# Mutating a minibinder against GlcG

The starting design is an 89-residue minibinder that meets the GlcG protein with two helices.

Target sequence: MQTTLNLGEAEARLAIDACVHALKTRGKAGVVAVGDSHGELLALWRTDGCALPPIVIAQNKVYTAARVRGPSGDLGRAAQIDGSDVHYHGDARYVGWDGGAPVIYNGQCIGAVAVSGLSGVEDLEIAHIGITAILNSLDA

Starting design: MSKLERNFQQTLLFGKNAKSKFKYVKKEGKFTKKAKKKLIKQFNFVFKNFAKLAKEDKKEYKKLYKKYKKDVEALKKAYKEVLSKEPNN

Folding the sequences together gives this model.
Amino acid sequence: MQTTLNLGEAEARLAIDACVHALKTRGKAGVVAVGDSHGELLALWRTDGCALPPIVIAQNKVYTAARVRGPSGDLGRAAQIDGSDVHYHGDARYVGWDGGAPVIYNGQCIGAVAVSGLSGVEDLEIAHIGITAILNSLDA
Amino acid sequence: MSKLERNFQQTLLFGKNAKSKFKYVKKEGKFTKKAKKKLIKQFNFVFKNFAKLAKEDKKEYKKLYKKYKKDVEALKKAYKEVLSKEPNN
Repeated sequence: MQTTLNLGEAEARLAIDACVHALKTRGKAGVVAVGDSHGELLALWRTDGCALPPIVIAQNKVYTAARVRGPSGDLGRAAQIDGSDVHYHGDARYVGWDGGAPVIYNGQCIGAVAVSGLSGVEDLEIAHIGITAILNSLDA
Repeated sequence: MSKLERNFQQTLLFGKNAKSKFKYVKKEGKFTKKAKKKLIKQFNFVFKNFAKLAKEDKKEYKKLYKKYKKDVEALKKAYKEVLSKEPNN
């Protein structure tokens, strides 16, 4: 028997709020996704003015980051180096673009946050802001 | 594990991602002017976050720096190399 620690809806709301605030402060539009340790969706937020492709892409970045327990763009770069493809996992929900990162709590992946709609670096910066809001909320 | 250590580990993850990207673009001959600018931006964000953690608790930060010294020094080395390396076009 095995248990896993997961983000809940409260943590997902904190990350959404922090990321959306950062997007608005920067005058940017984007999609923010939050998932649990399995990469299953807890929350999705699309700001006004964002293009449509980021809707699915943000979710796929969360899925990827949680499943591989690492930044989503690292998977894509590893595949390129090996002459492989991220879709060789047999799962269309994988994406090899930057913007998704796992939430690491005491060495364990408990979920993931992703942003899409900006450059890969900006997506990751805002995702990090959401992850920080989660981690700061978890002090007992 | 303290809140500061969790944020320190998360900042390391973001930095290791930047280092991995730099390794990739070097290996693939893709260290363009654009790639260099993006890497500098990400490393700046990483070290800005480390500085923020140091301001929050200087004593604990010094402890964490010692604990993760190998990783942090590897990130500093990678950042210095990004700054000095001539991009290819």

Binder helix 1 runs from the target's C-terminal helix, across a strand around I104, to a patch formed by target D74, R77 and D98. Binder helix 2 rests against target V121, E122, E125 and H128.

All structures and effects here are computed predictions, judged at the interface, and none has been measured. Each trial mutates the best design so far, called the template.

## The R77 and D98 patch

Q: What does N7R/K21D/K38D do to the starting design?

A: Computed binding goes down sharply, and no reliable complex emerges. In the template, binder N7 hydrogen-bonds to target N136, K21 forms a salt bridge with target D98, and K38 touches target V121. An aspartate at 21 would probably repel D98, though this trial cannot separate the mutations.

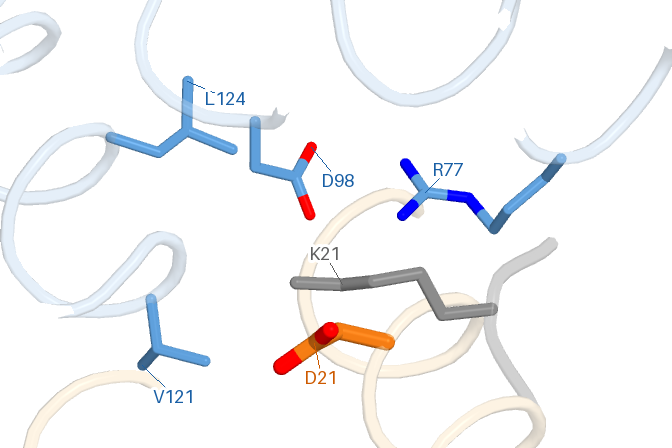
K21D is shown with target R77, D98, V121 and L124; in close-ups the old side chain is gray, the new one orange and target residues blue. The close-ups each come from a single predicted structure, whose polar contacts are dashed; the text follows the consensus of the predictions, so the two can differ.

Q: How does K3Q/K21V/F45L fare?

A: It is expected to reduce affinity greatly, and the binder's placement becomes uncertain. Binder K3 normally touches target N136, while F45 lies against target E125 and H128. Leucine offers less surface than that ring, and valine at 21 cannot pair with target D98. Either loss could matter.

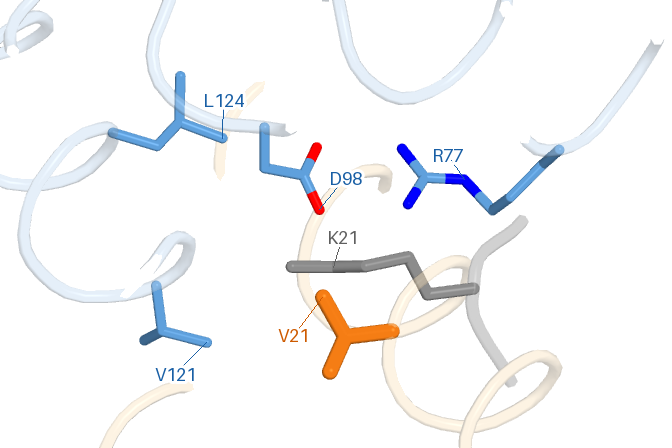
K21V is shown with target R77, D98, V121 and L124.

Q: What about K27Y alone?

A: Computed binding goes down steeply, with no dependable docking. Binder K27, in helix 1, only grazes target I81, so its contacts do not explain an effect this large.

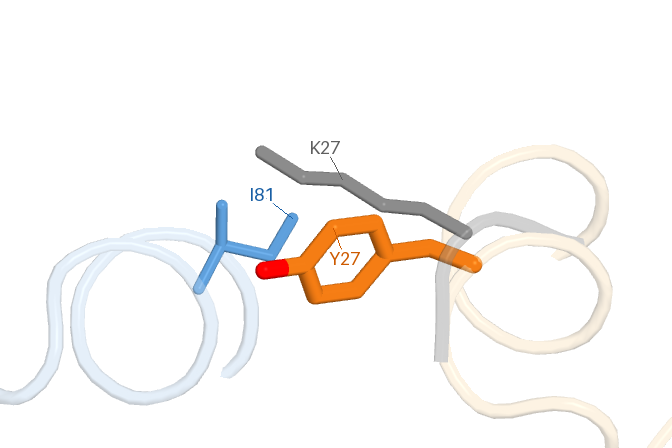
K27Y is shown beside target I81.

Q: What happens with K21R?

A: This mutation is expected to reduce affinity. Like lysine, the binder's arginine lies against target R77 and bridges to D98, but its positive charge sits close to that of R77. Binder K38 and K41 also lose touch with target V121. Charge alone seems insufficient here, and the bulkier group may fit less well.

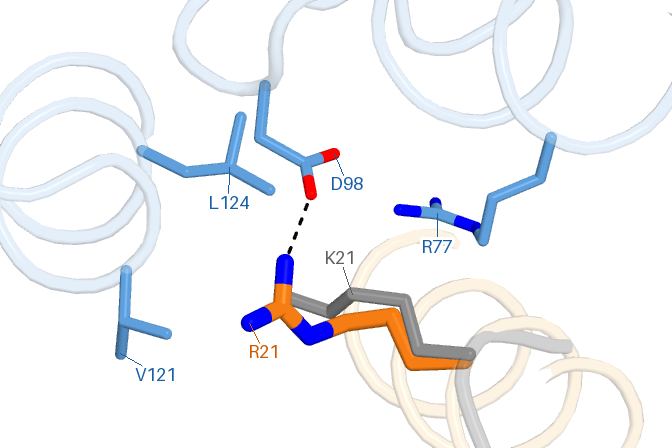
K21R is shown among target R77, D98, V121 and L124.

## The binder's N-terminus and helix 2

Q: How does M1F/K3M/F45D compare with the template?

A: Computed binding goes far down, and the complex cannot be placed with confidence. Binder M1 and K3 ordinarily touch target N106 and N136, respectively. F45D trades a ring for a negative charge beside target E125, a plausible but unproven source of trouble.

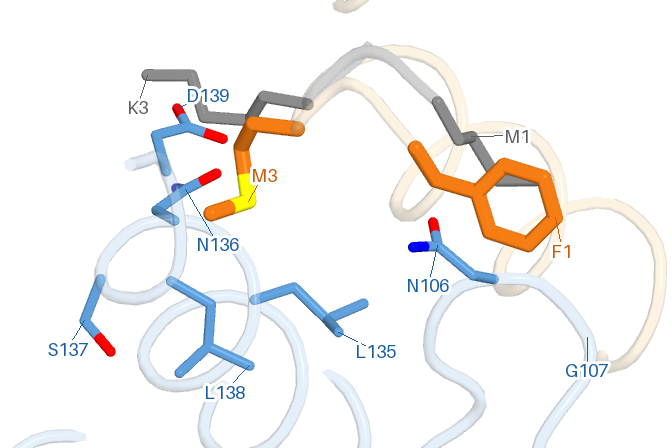
K3M and M1F, laid onto the earlier design's pose, are shown with target N106, L135, N136 and D139.

Q: What is the effect of N7P/L13K/N49E?

A: A large reduction in affinity is expected, with no trustworthy binding mode. Proline could disrupt binder helix 1, and lysine puts a charge where binder L13 nestles against the nonpolar rings of target P71 and P102. Binder N49 only brushes target H128. The individual effects are unknown.

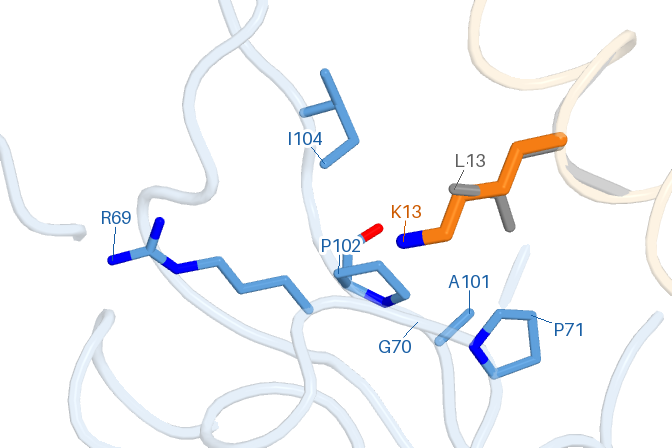
L13K, laid onto the earlier design's pose, is shown with target P71, P102 and I104.

Q: And R6A/Q42D/N49G?

A: Computed binding again goes down heavily, leaving the arrangement unresolved. Alanine cannot make binder R6's hydrogen bonds to target Y105 and N106, or its salt bridge to D139. Binder Q42 and N49 have little target contact, but aspartate and glycine tend to weaken helices and might unsettle helix 2.

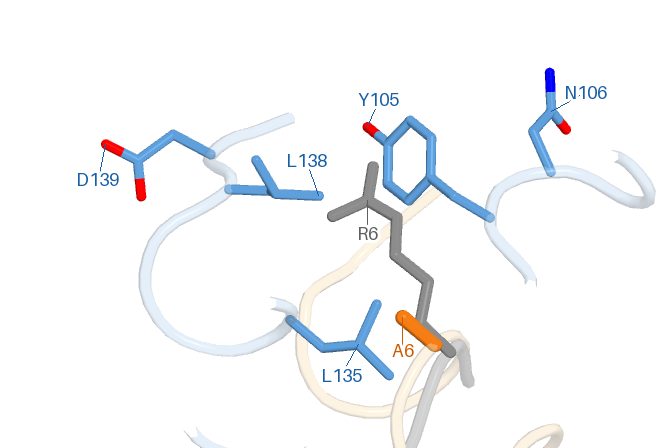
R6A is shown with target Y105, N106, L135 and D139.

## The middle of helix 1

Q: Where does F14L/N17M/K27L lead?

A: It is expected to reduce affinity substantially, and no clear complex forms. In the template, binder F14 covers target L124 and E125, N17 touches target P71 and hydrogen-bonds to D74, and K27 skims target I81. Methionine cannot supply that hydrogen bond, although the other mutations may contribute.

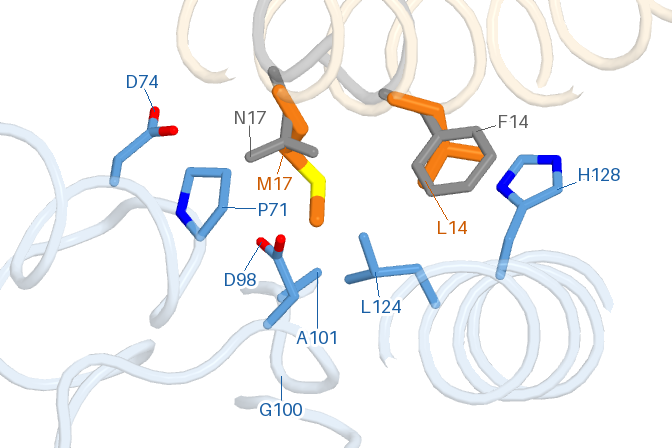
N17M and F14L are shown with target P71, D74, L124 and H128.

Q: What does N17L do by itself?

A: Computed binding goes down sharply, and the docking is unreliable. Leucine is close to asparagine in size but has no polar group to offer target D74. This suggests that binder position 17 needs hydrogen-bonding ability. The starting design is still the template.

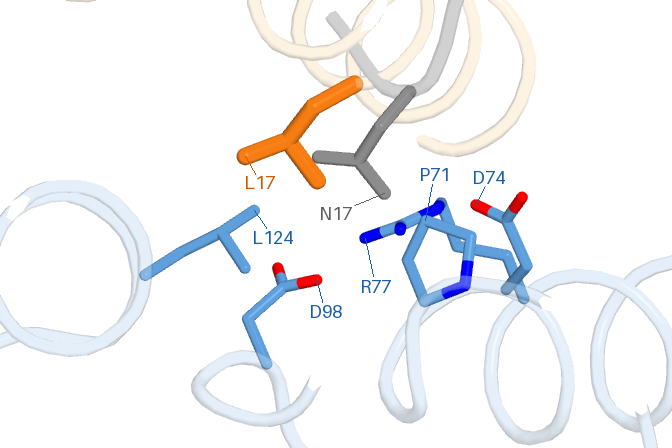
N17L is shown with target P71, D74, R77 and D98.

## Along the target's C-terminal helix

Q: What does N7L do by itself?

A: It is expected to enhance affinity. Binder position 7 gives up its hydrogen bond to target N136 and settles against T132 and L135, while binder K41 gains a salt bridge to target E125. Covering this largely nonpolar patch seems worth more than the lost bond, which may have had to compete with water. N7L joins the template.

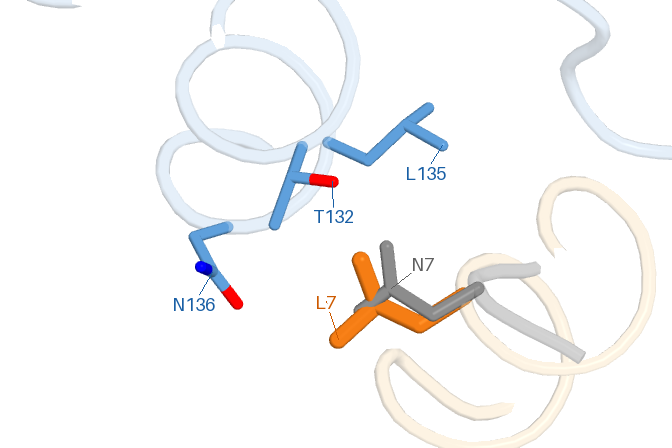
N7L is shown with target T132, L135 and N136.

Q: How does Q10N/F14V/N49Q fare?

A: Computed binding goes up, and all three mutations are carried forward. The shorter binder N10 keeps a hydrogen bond to the target I104 backbone and now nestles against I104 as well as I131 and L135, giving up contact with P102 and H128. Binder V14 retains target L124 and adds H128, which binder Q49 also meets more fully. Elsewhere, binder N17 gains a hydrogen bond to target D98, and K3 loses one to the target N136 backbone. Smaller side chains may seat helix 1 more snugly, but the credit belongs to the set.

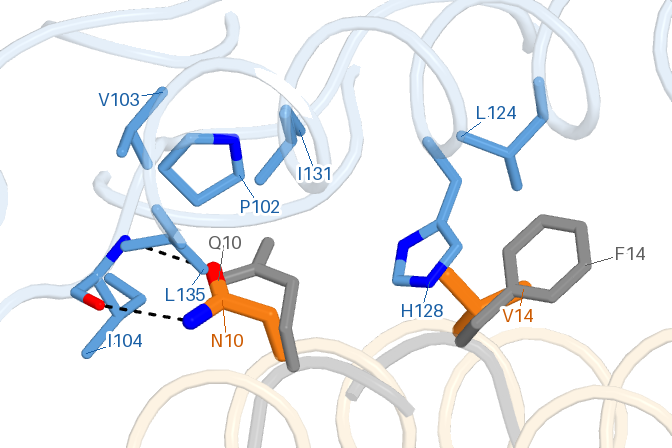
Q10N and F14V are shown with target P102, I104, L124, H128, I131 and L135.

Q: What happens with F45M?

A: Affinity is expected to be greatly reduced, and the binder finds no convincing position. Binder F45 presents a flat ring to target E125 and H128, which flexible methionine presumably cannot imitate. The earlier sets containing F45L and F45D fit this reading.

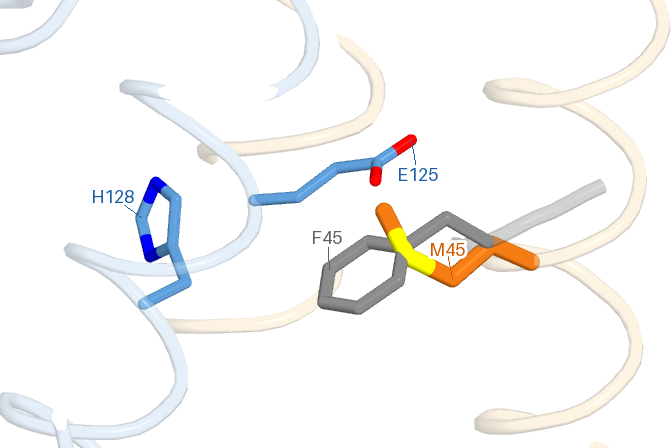
F45M is shown with target E125 and H128.

Q: What about K3Q/Y24L/K41I?

A: Computed binding goes down steeply, without a credible complex. Binder Y24 spreads over target R77, Q80 and I81 and by now hydrogen-bonds to Q80; leucine has neither its ring nor its hydroxyl. The template contacts of binder K3 with target N136 and binder K41 with target V121 are also at stake, so the cause is unclear.

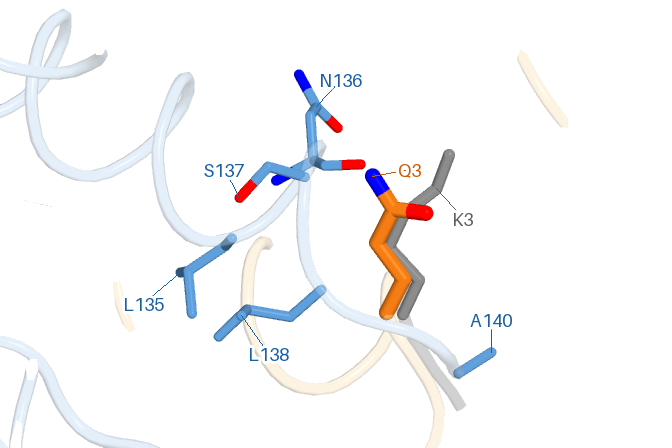
K3Q, laid onto the earlier design's pose, is shown with target L135, N136 and L138.

## From helix 1's N-terminal end to target D74

Q: How does N10Q/N17Q/S20R compare with the template?

A: It is expected to reduce affinity severely, and the docking becomes doubtful. Every mutation lengthens a binder side chain: N10 sits against target I104, N17 bonds to target D74 and D98, and S20 now only grazes D74. Crowding is a possible cause, though the starting design did accommodate Q10.

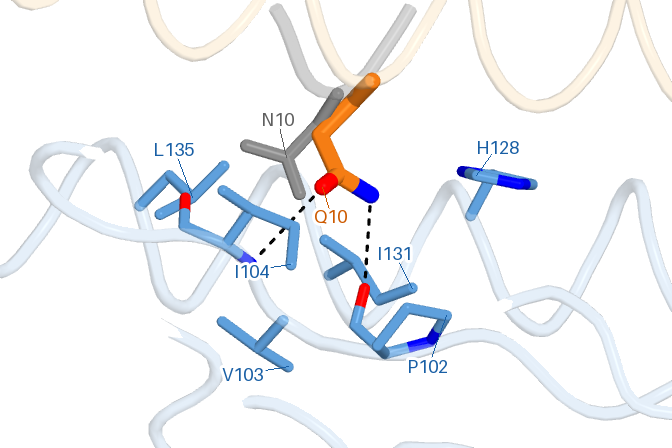
N10Q is shown with target P102, I104, H128, I131 and L135.

Q: What is the effect of L7Q/L13Q/Q42E?

A: Computed binding goes far down, with no well-defined complex. Polar glutamines replace binder L7, which covers target T132 and L135, and binder L13, which covers target P71 and P102. Losing these nonpolar contacts is a likely cause, though Q42E also adds a charge to the binder near target V121 and L124.

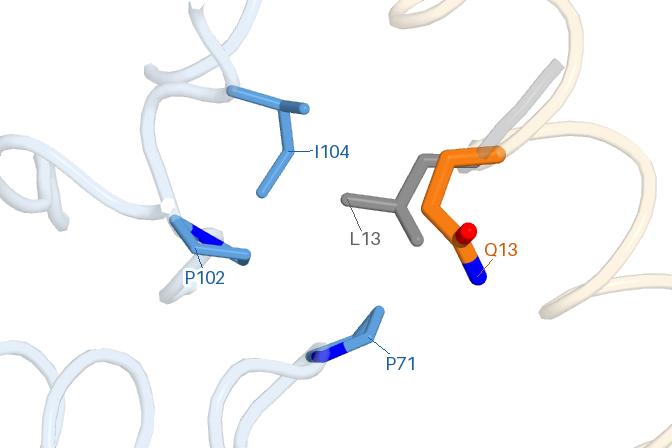
L13Q, laid onto the earlier design's pose, is shown with target P71, P102 and I104.

Q: Where does R6A/N17S/D57N lead?

A: The set is expected to enhance affinity and becomes the template. Binder A6 loses arginine's hydrogen bond to target N106 and its contact with A140, but stays against Y105 and gains L135. Binder S17 keeps target P71 and D74 while switching a hydrogen bond from D98 to R77. Binder position 57, in a loop, has no lasting target contact before or after. Binder K41 now leans on target E125, though it also nears positively charged R26. No mutation can be singled out, but R6A, earlier part of a set that fared poorly, is tolerated here.

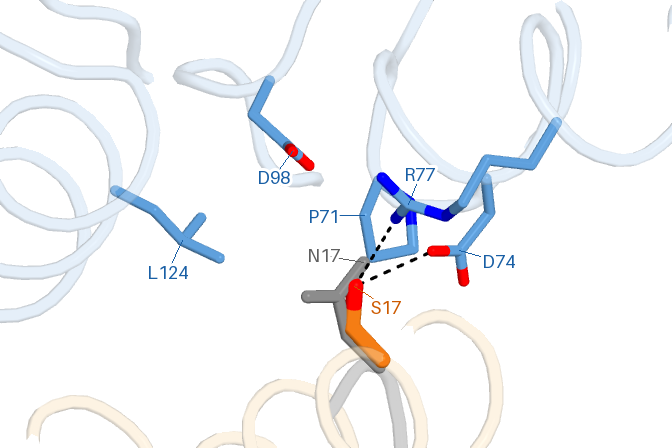
N17S is shown with target P71, D74, R77 and D98.

Q: What does A6V do?

A: Computed binding goes down, so alanine stays. Valine touches the same target residues, Y105 and L135, but contacts shift elsewhere. Binder K3, S20 and K27 gain contacts with target L138, R77 and I81, respectively, while binder T11 loses its hydrogen bond to target H128 and K38 and K41 loosen from target V121 and E125. Valine's branching, less suited to a helix, may nudge the binder's seating.

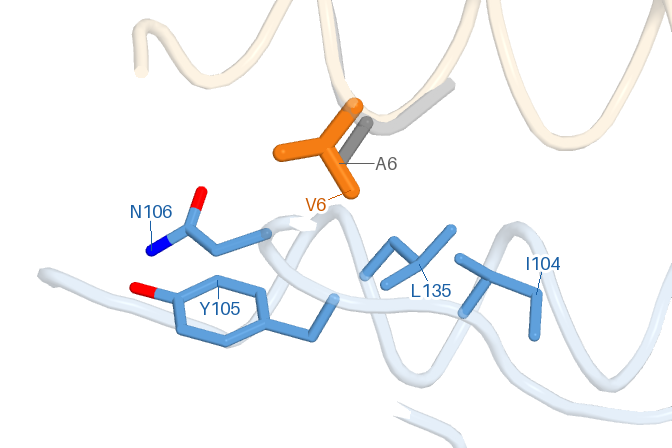
A6V is shown with target I104, Y105, N106 and L135.

## The whole interface

The best design carries R6A/N7L/Q10N/F14V/N17S/N49Q/D57N. Its computed binding is far above that of the start, and its interface is predicted with confidence.

Final design: MSKLEALFQNTLLVGKSAKSKFKYVKKEGKFTKKAKKKLIKQFNFVFKQFAKLAKENKKEYKKLYKKYKKDVEALKKAYKEVLSKEPNN

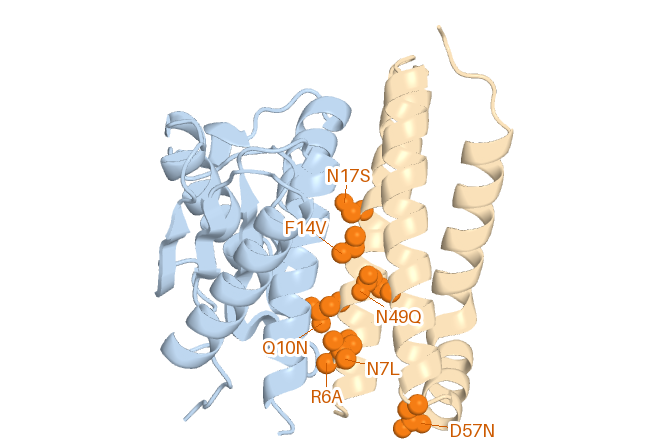
The final complex is shown with the target pale blue, the binder pale orange and side chains that differ from the start as orange spheres.

On binder helix 1, the predictions favor leucine at 7 against target T132 and L135, and leucine at 13 against target P71 and P102. Compact A6, N10 and V14 suit the surface formed by target Y105, I104, L124 and H128, although each arrived with other mutations. Binder T11 adds a hydrogen bond to H128.

Farther along, they favor a short polar residue at binder 17 for target D74, lysine at 21 for target D98, and tyrosine at 24 over target R77, Q80 and I81. On helix 2, they favor aromatic F45 against target E125 and H128, flanked by binder K41 pairing with E125 and Q49 touching H128.

The clearest things to avoid, each predicted to reduce affinity on its own, are A6V, N17L, K21R, K27Y and F45M. Evidence from combined mutations also cautions against polar or charged residues at binder 7 and 13, long side chains at 17, and acids facing target D98 or E125.